Interviewer: The target is a PAS domain-containing protein from Alphaproteobacteria. Its site spans helices, strands and loops, mixing hydrophobic and charged side chains.

Target sequence: MTDGPGASDGSQIQSVELDLTDATYPELARVLAYWHRQRGDRFAPRRADIDPADLVESLARITLSDVFRDAAGEPDFRYRLCGTAICTTHWRDPTHQRPRDMLPPAYGALLHAHYTEAVERRQPMLHLLLLSTRERERSYARLLLPLSEDGTTVTMLMTVDSKQQDDPALRDYFYAVTQGRPDSGDS

Starting minibinder, 92 residues: SDDDLNDADVDNEGLTDAEKKEKQELLEILRSAKLWEKDAKLPKSDEFIPILKDLIKRLKKAKGEQIKAIGKELEAVLEQMKEVRRKAKEAQ

How do they meet?

Designer: Mainly through the binder's first and third helices. Every structure and binding outcome here is a computational prediction, not a measurement.

Interviewer: What do the binder replacements Asp3Met/Glu37Lys do?

Designer: They bring a large predicted loss. Loop residue Met3 gains contact with target Thr84, Cys87 and Asp93, while Lys37 in helix 1 removes a like charge near target Asp51. Both look helpful, so the contacts don't explain the result.

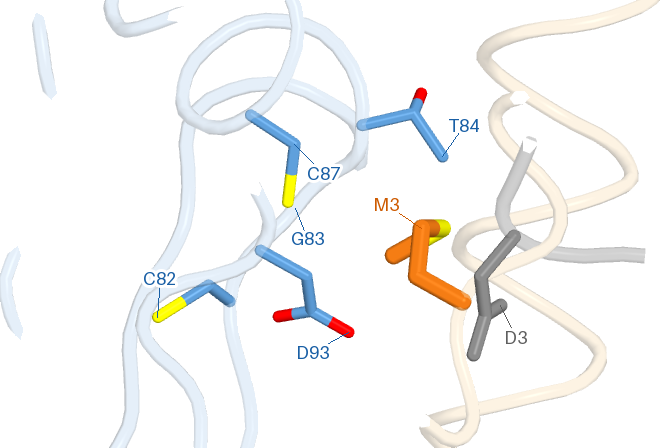
Asp3Met near target Thr84, Cys87 and Asp93, with the old side chain gray, the new one orange and target residues blue. Only one of the repeated predictions is pictured each time, with dashes for its possible hydrogen bonds; the text follows the consensus of the predictions, so the two can differ.

Interviewer: And Ile29Leu/Lys89His?

Designer: Predicted affinity is about unchanged. Leu29 in helix 1 stays against target Val56 and adds Leu59, a conservative hydrophobic exchange. Position 89 in helix 3 makes no lasting contact either way.

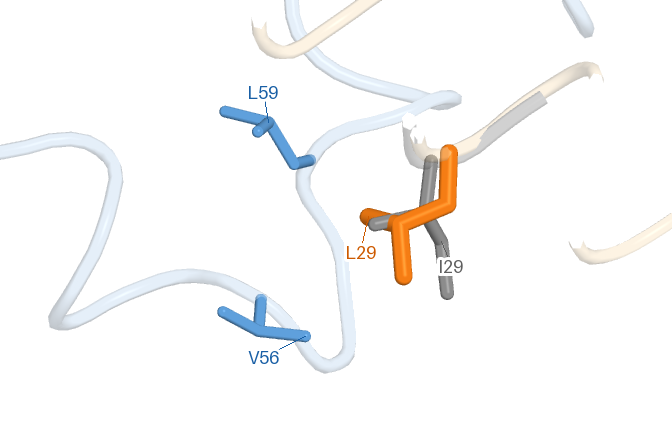
Ile29Leu beside target Val56 and Leu59.

Interviewer: What about Trp36Ile/Glu37Ile in helix 1?

Designer: That is predicted to destabilize the complex. Trp36 rests against target Ile50, Pro52, Ile62, Leu81 and Met158. Ile36 gains Leu59 and a backbone hydrogen bond to Arg47 but loses Ile50, Ile62 and Met158. It probably underfills the pocket, though Ile37, grazing target Pro52, may contribute.

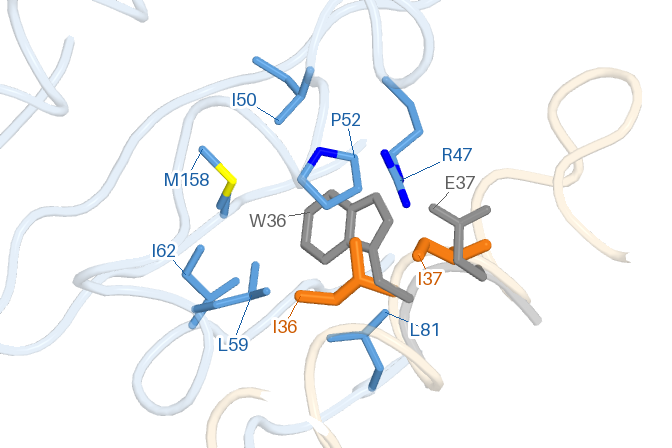
Trp36Ile/Glu37Ile among target Ile50, Pro52, Ile62, Leu81 and Met158.

Interviewer: Ala33Glu/Leu42Phe?

Designer: Predicted affinity is lower. Glu33 puts a charge against nonpolar target Pro52 and Leu59, where alanine hardly reached, which may be costly. Loop residue 42 also trades target Ala48 and Asp51 for Pro52, so either replacement could be responsible.

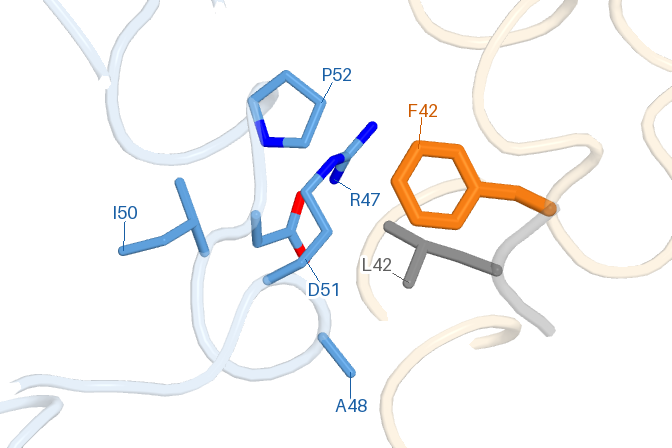
Leu42Phe near target Ala48, Asp51 and Pro52.

Interviewer: How does Asp39Ala fare?

Designer: It gives a large predicted loss. Asp39 in helix 1 forms salt bridges with target Arg47 and Arg80, which alanine cannot do. This candidate cannot be placed reliably on the target, suggesting that the carboxylate is an anchor.

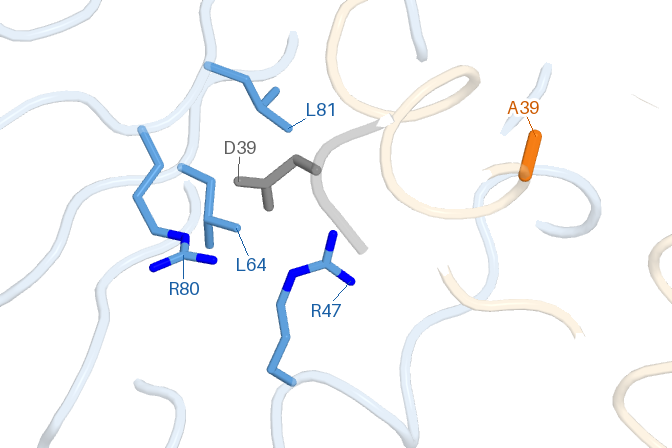
Asp39Ala laid onto the earlier pose, near target Arg47 and Arg80.

Interviewer: And Glu28Ile in helix 1?

Designer: There is no clear predicted change. Position 28 loses its backbone hydrogen bond to target Thr84 and its packing against Ala85, but shedding a negative charge near target Asp166 may compensate.

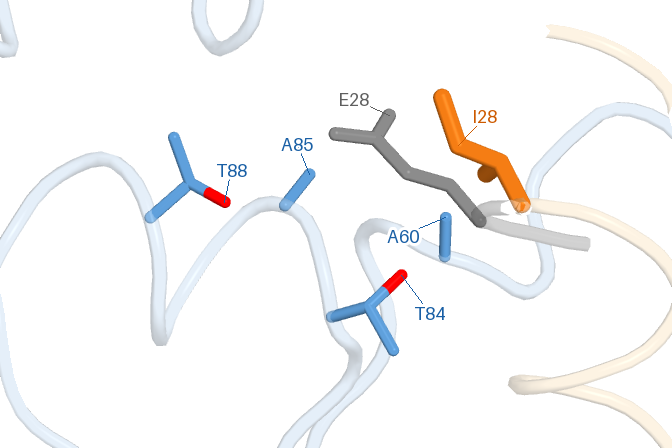
Glu28Ile near target Ala60, Thr84 and Ala85.

Interviewer: Ile29Thr/Leu35Arg, on the same helix?

Designer: A large predicted gain makes this candidate the incumbent, the design that subsequent replacements build on. Leu35 only skimmed the target, whereas Arg35 forms a salt bridge with its Asp93 and hydrogen bonds to Thr95 and the Cys82 backbone. Thr29 loosens contact with target Val56. Arginine is the likelier cause, though it isn't isolated.

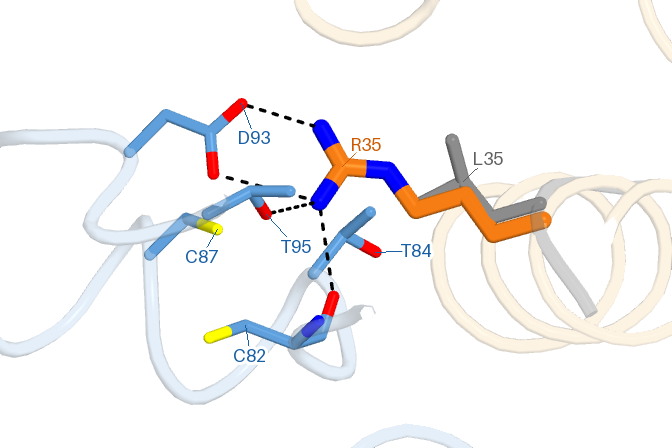
Leu35Arg with target Cys82, Asp93 and Thr95.

Interviewer: What does Glu28Gln do?

Designer: It leaves predicted affinity level. Gln28 keeps the hydrogen bonds to target Thr84 and Thr88, so the charge appears dispensable.

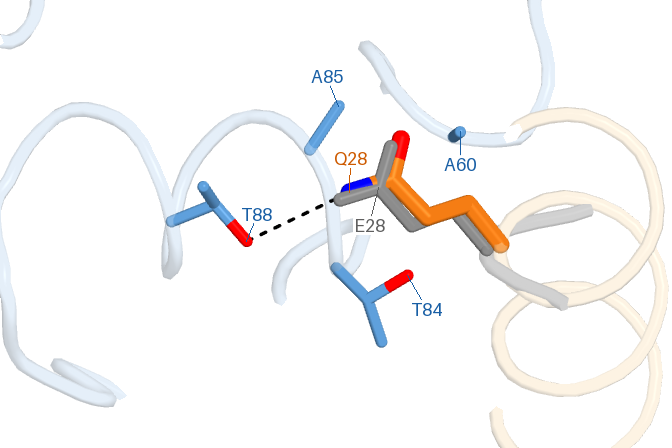
Glu28Gln beside target Thr84, Ala85 and Thr88.

Interviewer: And Glu28Asp/Arg35Glu?

Designer: The pair is predicted to destabilize the complex. The shorter Asp28 loses the hydrogen bonds to target Thr84 and Thr88. Glu35 gives up arginine's polar contacts, and an acid probably suits the neighborhood of target Asp93 poorly.

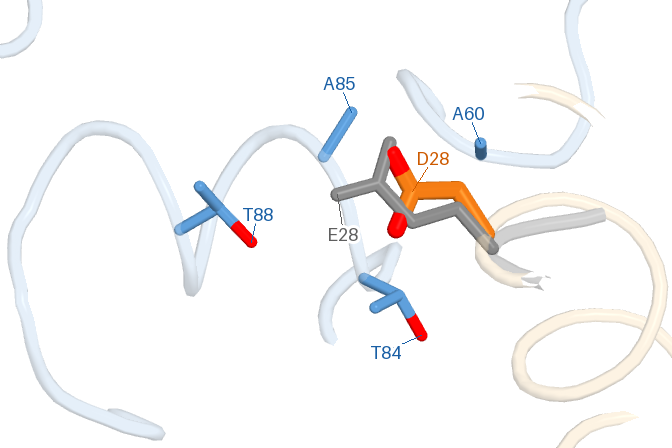
Glu28Asp beside target Thr84, Ala85 and Thr88.

Interviewer: Arg31Leu/Ser32Trp/Arg35Asn, all in helix 1?

Designer: Predicted affinity is far lower. Leu31 lets go of target Thr84, and Asn35 loses arginine's bonds. Trp32 reaches target Ile62 and Leu81 but sacrifices serine's hydrogen bonds to Thr84. The added packing apparently cannot offset these losses.

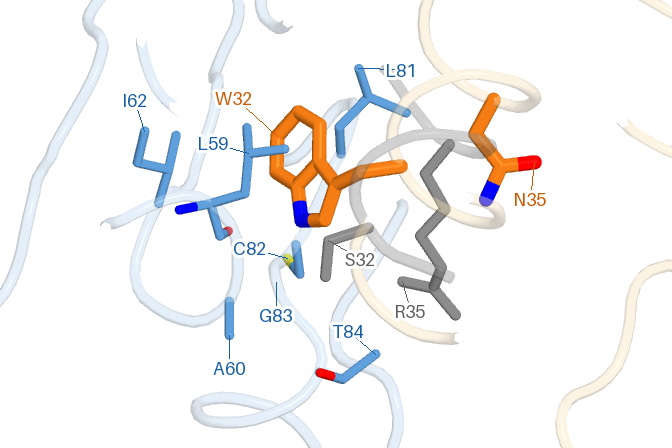
Ser32Trp/Arg35Asn among target Leu59, Ile62, Leu81 and Thr84.

Interviewer: What about Ser32Thr?

Designer: It is predicted to stabilize the complex and joins the incumbent. Threonine keeps serine's hydrogen bonds to target Thr84 and contact with Leu59, while adding Ala60 and Gly83. Its extra methyl group plausibly fills a small gap.

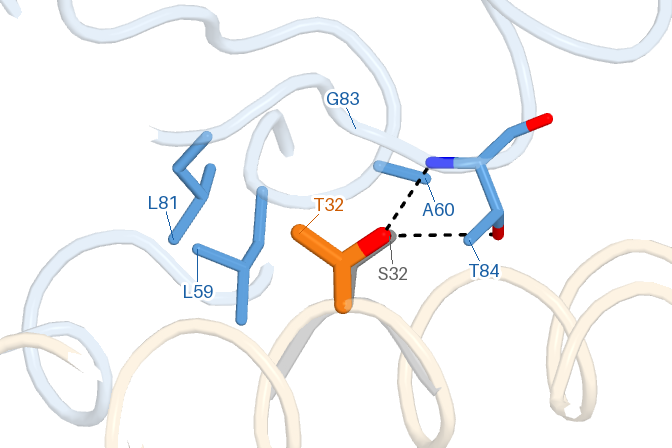
Ser32Thr among target Leu59, Ala60, Gly83 and Thr84.

Interviewer: Thr32Tyr/Arg35Phe/Trp36Asp?

Designer: The predicted loss is large, and the binder shifts position. The new aromatics find packing against target Leu81, but the polar bonds of Thr32 and Arg35 disappear. Asp36 pairs with target Arg47 and abandons tryptophan's hydrophobic contacts. Any of these could matter.

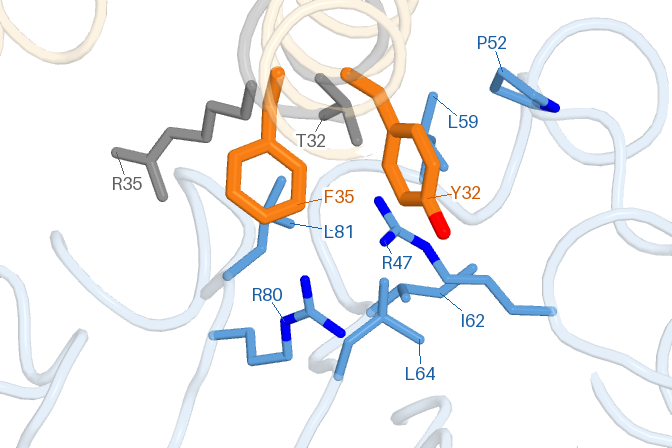
Thr32Tyr/Arg35Phe near target Pro52, Leu59, Arg80 and Leu81, with the old binder laid onto the new pose.

Interviewer: How about Glu28Tyr?

Designer: Predicted affinity roughly matches the incumbent's. Tyr28 retains hydrogen bonding to target Thr84 and Thr88 and adds packing against Ala60, but loses a bond to the Ala85 backbone, perhaps an even trade.

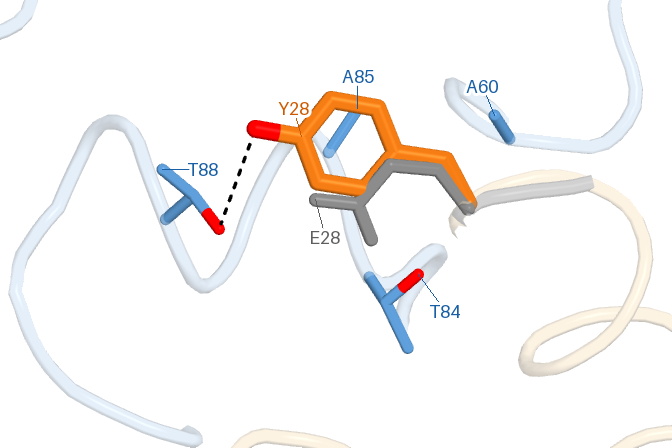
Glu28Tyr with target Ala60, Thr84, Ala85 and Thr88.

Interviewer: Ala40Tyr/Leu74Phe/Leu78Val?

Designer: Predicted affinity is higher, and all three carry forward. Loop residue Tyr40 lies against target Arg47 and Ala48, where alanine made little contact. In helix 3, Phe74 reaches target Val56, which Leu74 did not, while Val78 preserves contact with Ala53 and Val56. Broader packing may explain the gain.

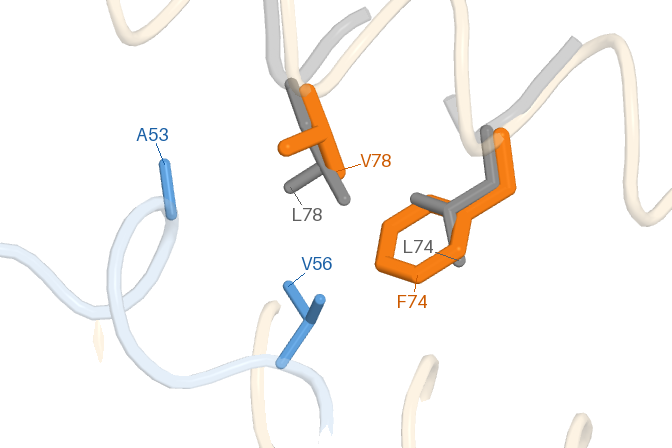
Leu74Phe/Leu78Val beside target Ala53 and Val56.

Interviewer: And Thr32Asn/Lys82Tyr?

Designer: This candidate is predicted to destabilize the complex greatly. Asn32 still hydrogen bonds to target Thr84 but loses Gly83, and binder Glu28 loses its backbone bond to Thr84. In helix 3, Tyr82 gives up lysine's contact with target Ala53. These modest changes don't fully explain so large a loss.

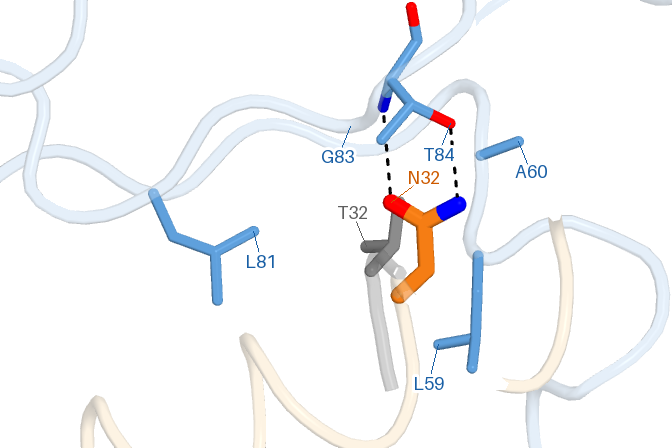
Thr32Asn among target Leu59, Ala60, Gly83 and Thr84.

Interviewer: What does Tyr40Gln do?

Designer: Predicted affinity holds steady. Gln40 loses target Ala48 but stays against Arg47 and hydrogen bonds to its backbone.

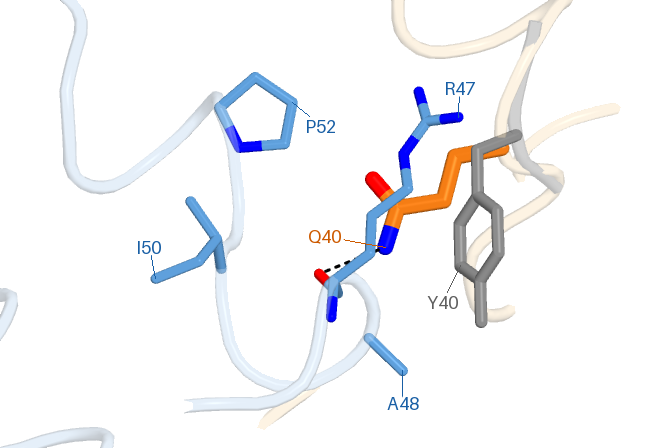
Tyr40Gln near target Arg47 and Ala48.

Interviewer: Tyr40Asp?

Designer: There is neither a predicted gain nor a loss. Asp40 trades contact with target Ala48 for a salt bridge to Arg47, whose benefit may be offset by the cost of stripping water from the charges.

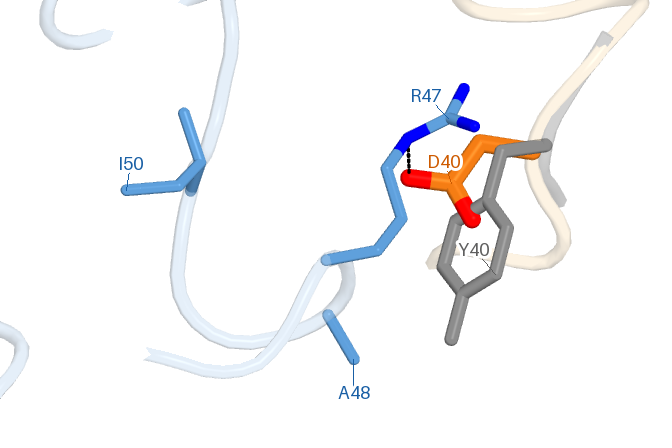
Tyr40Asp near target Arg47, Ala48 and Ile50.

Interviewer: And Tyr40Glu?

Designer: Predicted affinity is again similar, so the incumbent stays. Glu40 touches target Arg47 without tyrosine's Ala48 contact, suggesting that an aromatic ring is unnecessary here.

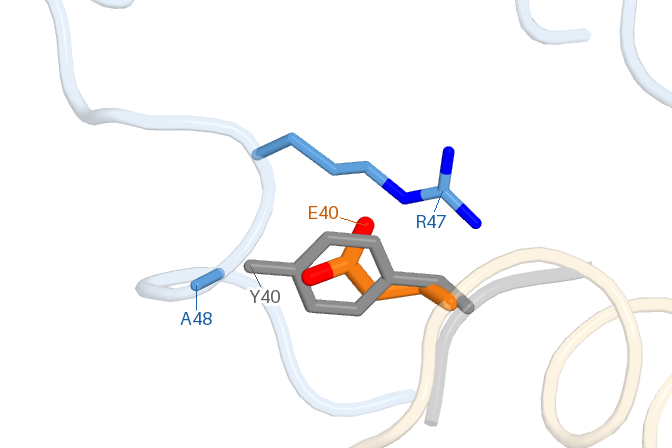
Tyr40Glu beside target Arg47 and Ala48.

Interviewer: Which candidate is best overall?

Designer: The one carrying Ile29Thr/Ser32Thr/Leu35Arg/Ala40Tyr/Leu74Phe/Leu78Val. Its predicted affinity is far higher than the starting design's, and its interface is modelled with confidence.

Its sequence: SDDDLNDADVDNEGLTDAEKKEKQELLETLRTAKRWEKDYKLPKSDEFIPILKDLIKRLKKAKGEQIKAIGKEFEAVVEQMKEVRRKAKEAQ

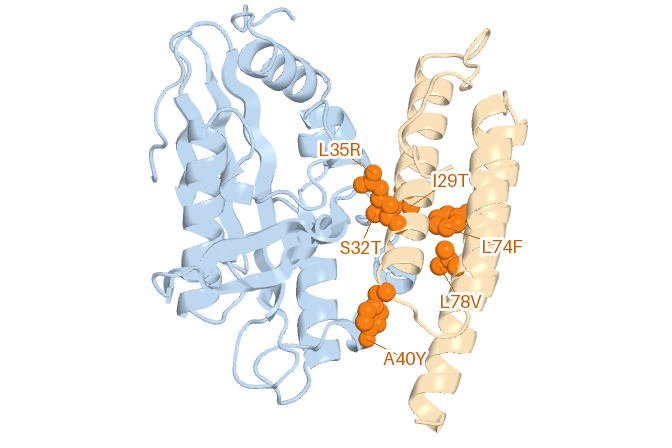
The final complex, with the target pale blue, the binder pale orange and side chains that differ from the start as orange spheres.

Interviewer: So what does this target want from a binder?

Designer: The predictions favor an interface carried by helix 1. Position 32 suits a small hydroxyl side chain against target Thr84, with threonine preferred to serine, and Asp39 supplies an acid for target Arg47 and Arg80. Single replacements support both. Combined replacements point to arginine at 35, reaching target Asp93 and Thr95, and tryptophan at 36, filling the hydrophobic pocket around target Pro52 and Leu81. Hydrophobic side chains at 74 and 78 appear to add support over target Ala53 and Val56.

Binder positions 28 and 40 tolerate varied chemistry. The predictions argue against removing the acid at 39 and, less directly, against shrinking 36, losing the positive charge at 35 or going larger than threonine at 32, even when new contacts appear.